The target is restriction endonuclease subunit S from Lactobacillales, or possibly one domain of it.

Target sequence: MDLPTLTISAGHGWLDQKERFSGNIAGKEQKNYTLLTRGELSYNHGNSKLAKYGAVFQLNDFEEALVPKVYHSFKMVNGNSGLFIEYLFSTKLPDKELRKLISSGARMDGLLNITYNDFVTINLTIPRNKEEQIAIGSFFQELDQLITLQQRELELMRL

Starting minibinder: MFELTPSEDVLSIFIEAKLNLLLEDEDDDDGSGDDSAPKHQFIFLEMFKAFLKFFEKFEKKKKKK

All structures and outcomes here come from computation, not from experiment.

The first design changes the binder's strand: E to I at position 3, L to E at position 4 and T to E at position 5. Following these changes, the predicted complex is far less stable, with no reliable pose. Originally, this strand pairs with the target's backbone at I122, L124 and I126, while binder L4 rests against target L124 and I126. A charge beside those greasy side chains may be costly, but the changes cannot be judged separately. The starting design remains the incumbent, the best so far.

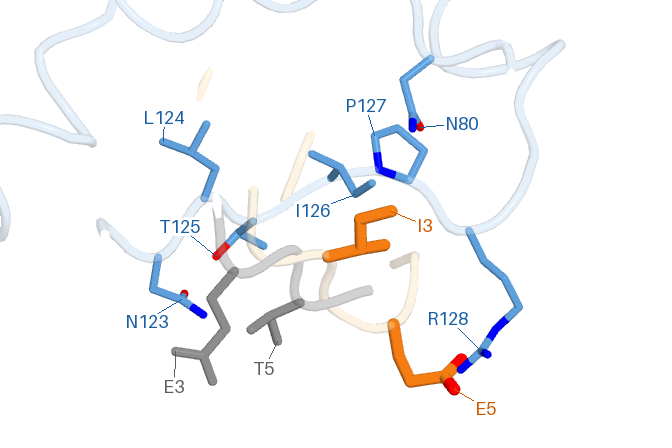
E to I at position 3 and T to E at position 5, overlaid on the earlier pose near target N123, L124 and I126, with old side chains gray, new ones orange and target residues blue. These views use one predicted model apiece and draw its polar contacts as dashes; the text follows the consensus of the predictions, so the two can differ.

Next comes F to H at position 2. According to the model, this greatly decreases binding. Binder F2 sits among target F74, M76, F119, V120, I122 and L124, and the histidine version finds no convincing placement. This hydrophobic pocket probably suits a polar ring poorly.

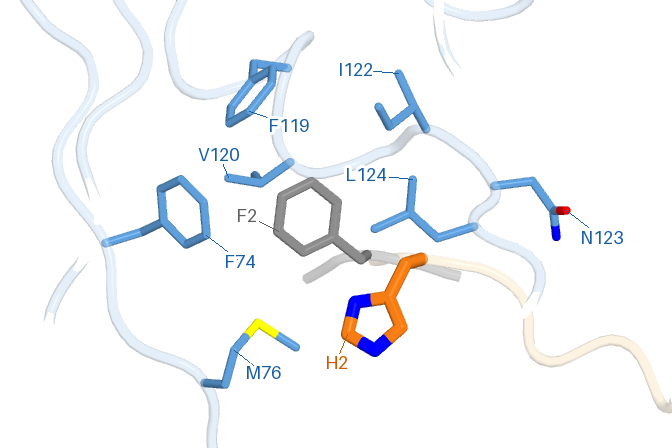
F to H at position 2, overlaid on the earlier pose near target F74, M76 and F119.

Were the binder to take on F to W at position 58, the expected result would be essentially unchanged binding. On the binder's second helix, F58 only grazes target A135, while tryptophan reaches both A135 and E132. The added contact brings no clear gain, so the incumbent stays.

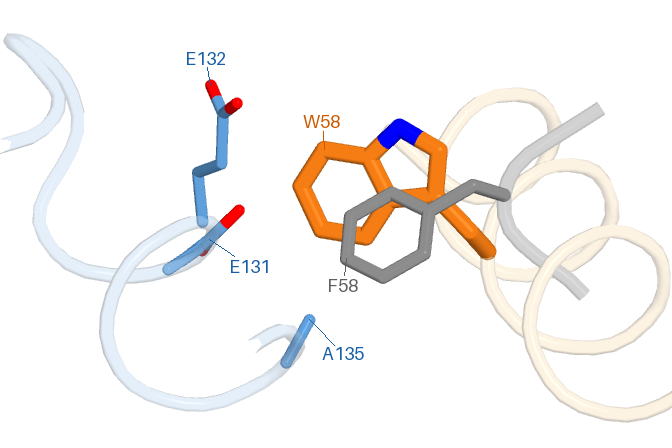
F to W at position 58 near target E132 and A135, with the old binder overlaid on the new pose.

What M to L at position 47 produces is about the same predicted binding. Both hydrophobic side chains lie against target L143 and I147. A salt bridge appears between binder E8 and target R128, but the change is not kept.

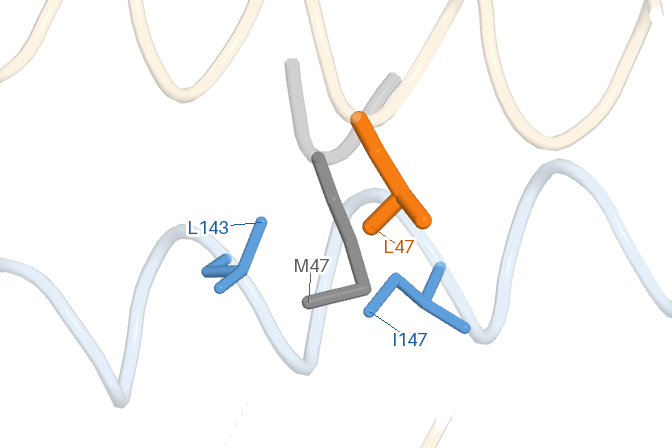
M to L at position 47, beside target L143 and I147.

A design with E to S at position 46, M to G at position 47 and F to Y at position 51 is likely on par with the incumbent. Glycine gives up most contact with target L143 and I147, tyrosine settles against target F139, and serine just brushes target Q150. Either losses and gains cancel or these positions matter little.

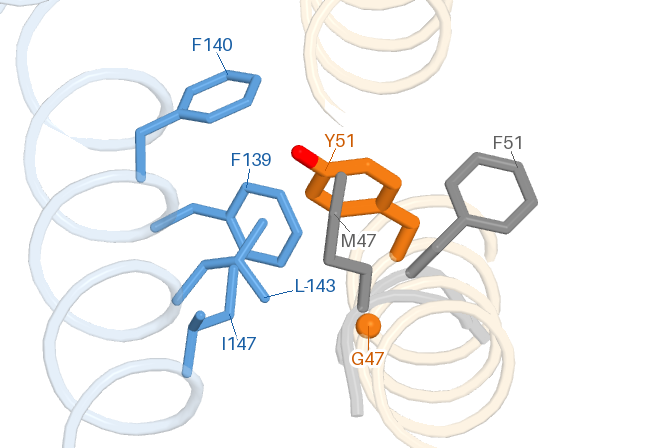
F to Y at position 51 and M to G at position 47, near target F139, L143 and I147.

Under E to L at position 46, F to L at position 51 and F to Y at position 54, predicted affinity holds steady. Binder L46 picks up target L146 and I147, position 51 stays marginal, and Y54 keeps the old ring's contacts with target A135 and F139. More hydrophobic contact is not automatically an improvement, and the incumbent stands.

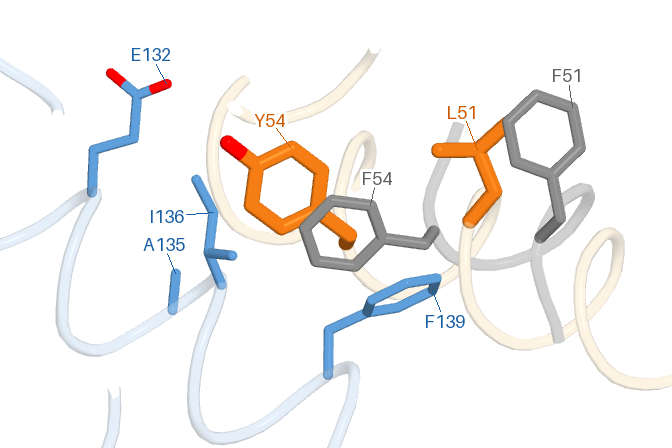
F to Y at position 54 and F to L at position 51, near target A135 and F139.

Following S to W at position 7, L to Y at position 21 and F to W at position 54, the modelled complex is much less stable. In the incumbent, S7 hydrogen-bonds through its backbone to target I126, L21 touches target T91 and K92, and F54 lies on target A135 and F139. Each replacement is bulkier, so crowding is plausible, though there is no dependable pose to show where.

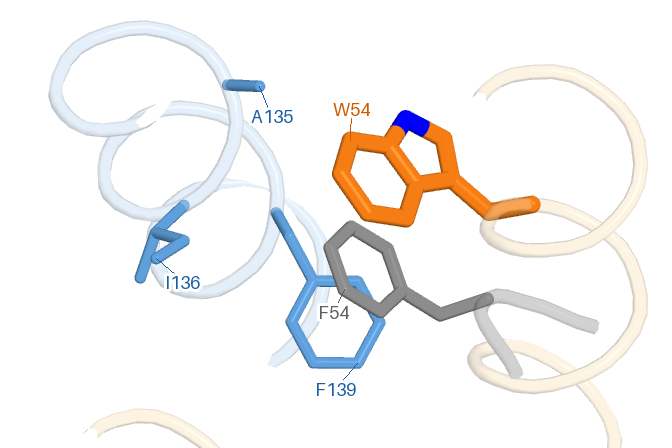
F to W at position 54, near target A135, I136 and F139.

According to the model, combining E to W at position 3, L to A at position 21 and M to A at position 47 leaves binding about the same. Binder W3 preserves the backbone pairing and adds contact with target T121, while both alanines shed packing. The strand's backbone seems to matter more than the side chain at position 3. Nothing is carried forward.

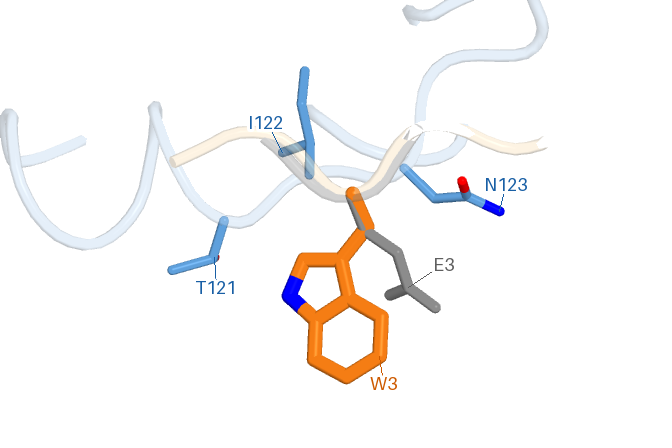
E to W at position 3, beside target T121, I122 and N123.

With L to E at position 11, the expected result is a loss of binding. The leucine, on the binder's first helix, covers target I136, and the glutamate version cannot be placed with confidence. A carboxylate probably pays to give up water against such a nonpolar partner.

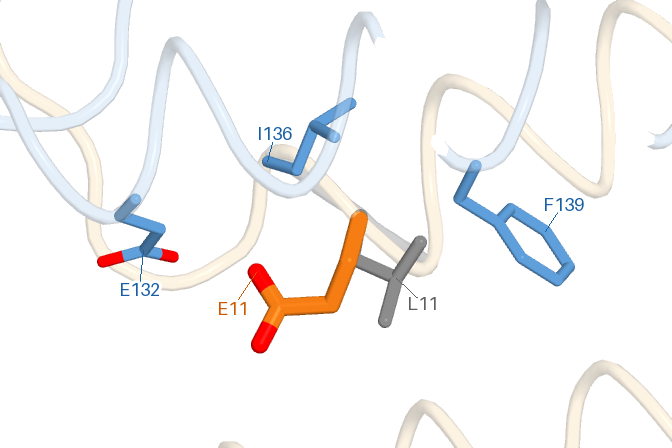
L to E at position 11, near target E132, I136 and F139.

What M to G at position 1, F to M at position 14 and M to L at position 47 produce together is tighter predicted binding, making this the new incumbent. Binder M14 keeps target F84, L88, T91, I136 and F140, trading L93 for Y87. A flexible chain may fit this hydrophobic patch better than a rigid ring. Position 1 remains peripheral and L47 was neutral alone, but no design isolates M14.

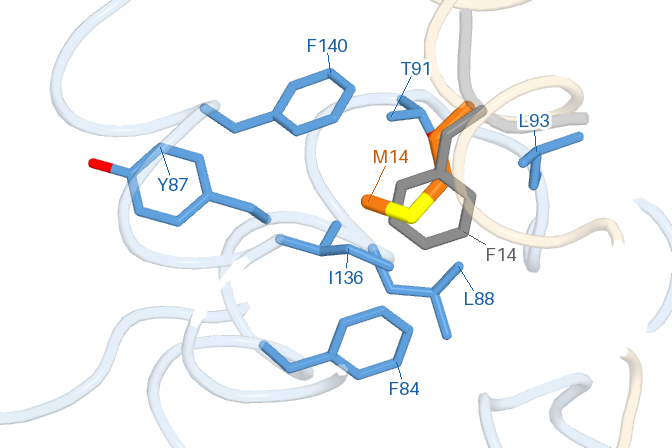
F to M at position 14, among target F84, Y87, L88, I136 and F140.

A design with L to E at position 4, F to Y at position 55 and F to W at position 58 is likely a looser binder than the incumbent. Binder E4 leaves target L124 and I126 for R128 and a salt bridge with K130. The strand slips: binder G1 now pairs with target I122 and L124, and binder F2 loses target F74 and F119. That shift probably outweighs the wider contact at binder W58, while position 55 stays off the target.

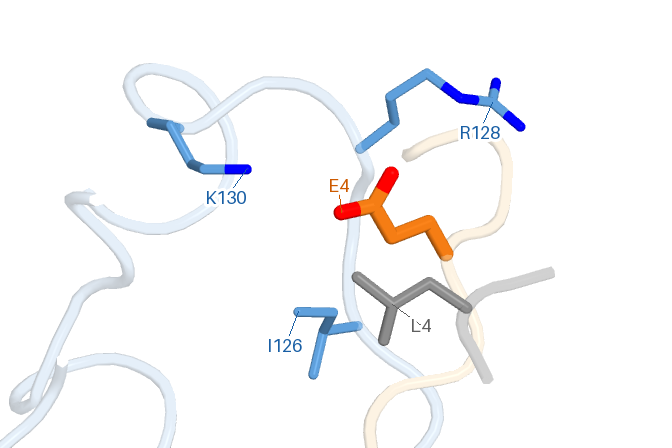
L to E at position 4 near target I126, R128 and K130, with the old binder overlaid on the new pose.

Under T to E at position 5, S to A at position 7 and L to V at position 21, computed affinity barely moves, so the incumbent stays. Position 5 loses its hydrogen bond to target N123, but the backbone pairing survives, and binder V21 still meets target T91 and K92. Glutamate is tolerated at position 5 here, suggesting that the first design's trouble lay elsewhere.

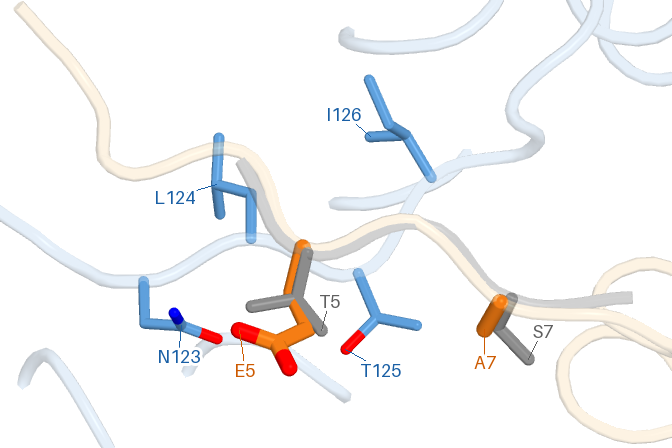
T to E at position 5 and S to A at position 7, along target N123 to I126.

Following V to L at position 10, A to R at position 50 and F to Y at position 54, the predicted complex is less stable. Binder L10 keeps valine's partners, target F84, T125, I126 and P127. Binder R50 gains a salt bridge to target E142, while Y54 loses target A135. The contacts do not clearly explain the decline.

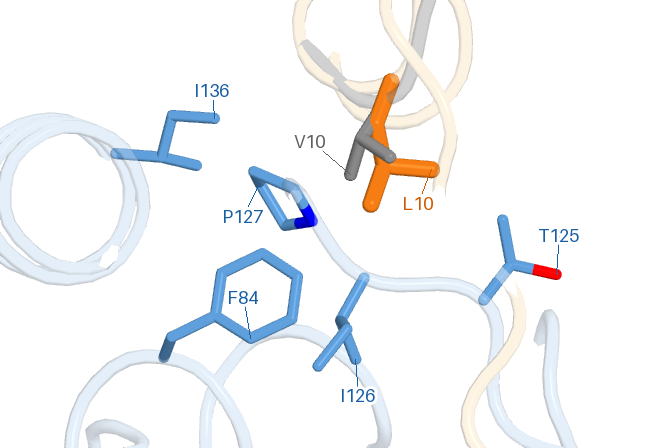
V to L at position 10, near target F84, I126 and P127.

According to the model, the combination of F to A at position 2, L to F at position 4 and L to A at position 47 sharply decreases binding, leaving no trustworthy pose. Alanine at 47 was tolerated earlier, so suspicion falls on the others. A methyl group can hardly fill the pocket at target F74 and F119, and a ring at position 4 may crowd target L124 and I126.

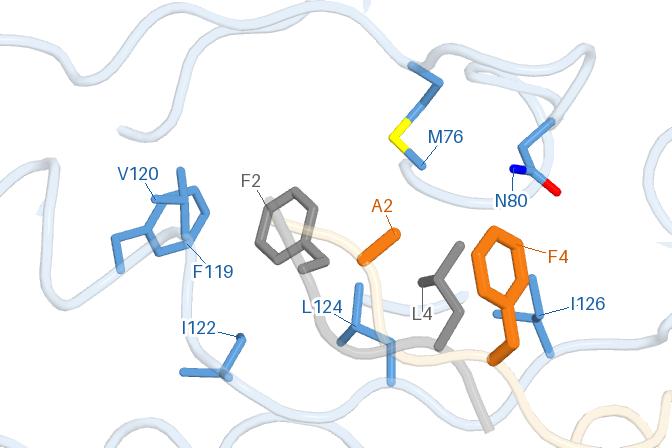
F to A at position 2 and L to F at position 4, overlaid on the earlier pose near target F119, L124 and I126.

Were the binder to take on F to S at position 51, F to W at position 58 and K to F at position 62, the expected result would be improved binding. Binder K62 has no lasting contact, whereas F62 lies across target N129, E131, E132 and A135. Binder W58 hydrogen-bonds to target E132, and S51 retains only a light touch on target L143. The extended contact at the helix's end is a plausible cause, though the changes share the credit. This becomes the incumbent.

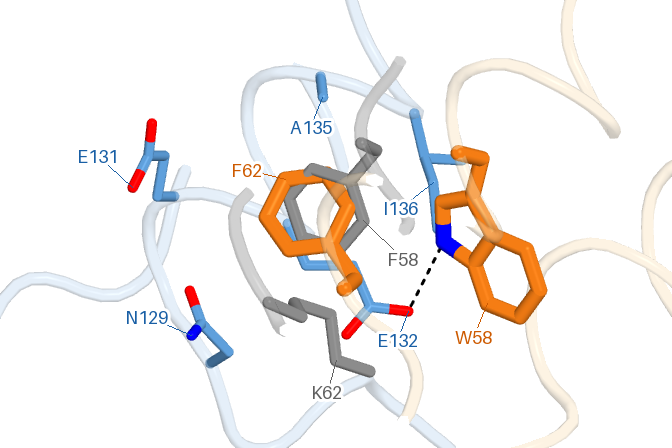
K to F at position 62 and F to W at position 58, near target N129, E131, E132 and A135.

What L to V at position 22 produces is tighter predicted binding, and it is carried forward. Neither residue touches the target consistently, and elsewhere binder I43 loses target I147. The contacts offer no explanation for the gain.

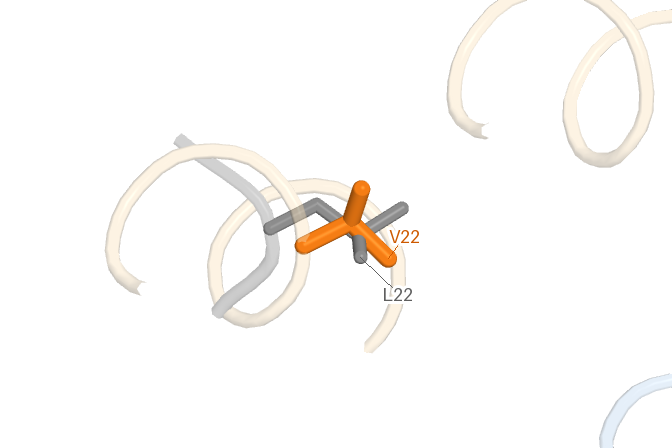
L to V at position 22, with no target residue close enough to draw.

A design with L to E at position 4, S to E at position 36 and F to Y at position 55 is likely far looser than the incumbent. Positions 36 and 55 make no stable target contact before or after. Binder E4 again moves to target R128, and binder F2 again loses target F74 and F119. The repeated slip suggests that leucine holds the strand in register.

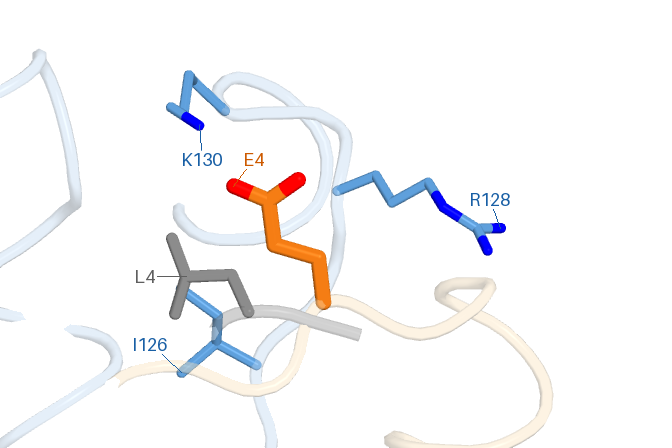
L to E at position 4 near target I126, R128 and K130, with the old binder overlaid on the new pose.

Under F to E at position 2, L to Y at position 11 and L to F at position 47, predicted affinity drops steeply and no credible pose emerges. Losing the phenylalanine from the target's hydrophobic pocket could be enough, as with histidine, though larger rings against target I136, L143 and I147 may contribute.

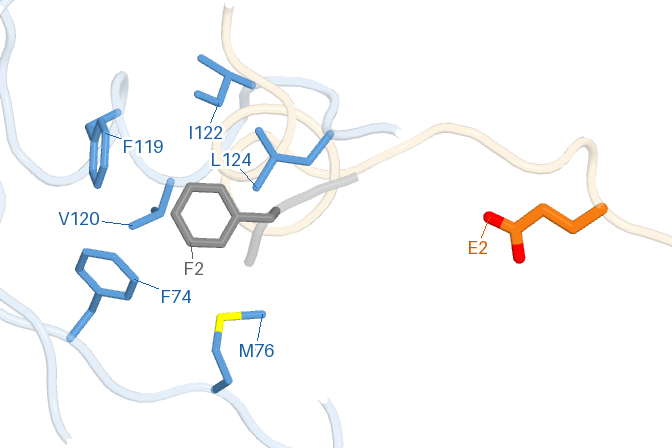
F to E at position 2, overlaid on the earlier pose near target F74, M76 and F119.

The best design overall is the one that introduced V22, which also carries G1, M14, L47, S51, W58 and F62. It is predicted to bind far better than the start, with a confidently modelled interface.

Final sequence: GFELTPSEDVLSIMIEAKLNLVLEDEDDDDGSGDDSAPKHQFIFLELFKASLKFFEKWEKKFKKK

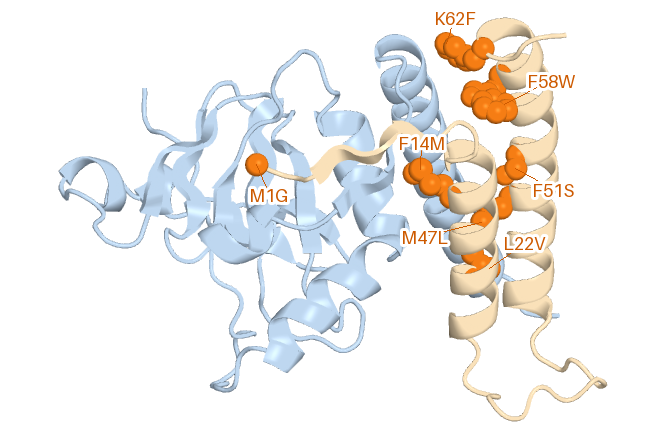
The whole final complex, with the target pale blue, the binder pale orange and side chains that differ from the start as orange spheres.

The predictions favor a binder whose strand pairs with the target's backbone from I122 to I126, anchored by phenylalanine at position 2 in the target's F74 and F119 pocket and by leucine at position 4. Side chains at binder positions 3 and 5 are more forgiving. On the first helix, they favor nonpolar residues, V10, L11 and M14, against the target's patch around F84, L88, I136 and F140. On the second, the best design places F54 on target F139 and extends aromatic W58 and F62 toward target E132, while binder positions 46, 47 and 51 accept varied residues.

They disfavor polar or charged replacements at position 2, glutamate at 4 or 11, and, less certainly, enlarging several contacting side chains at once. A new salt bridge does not appear to make up for a displaced hydrophobic anchor.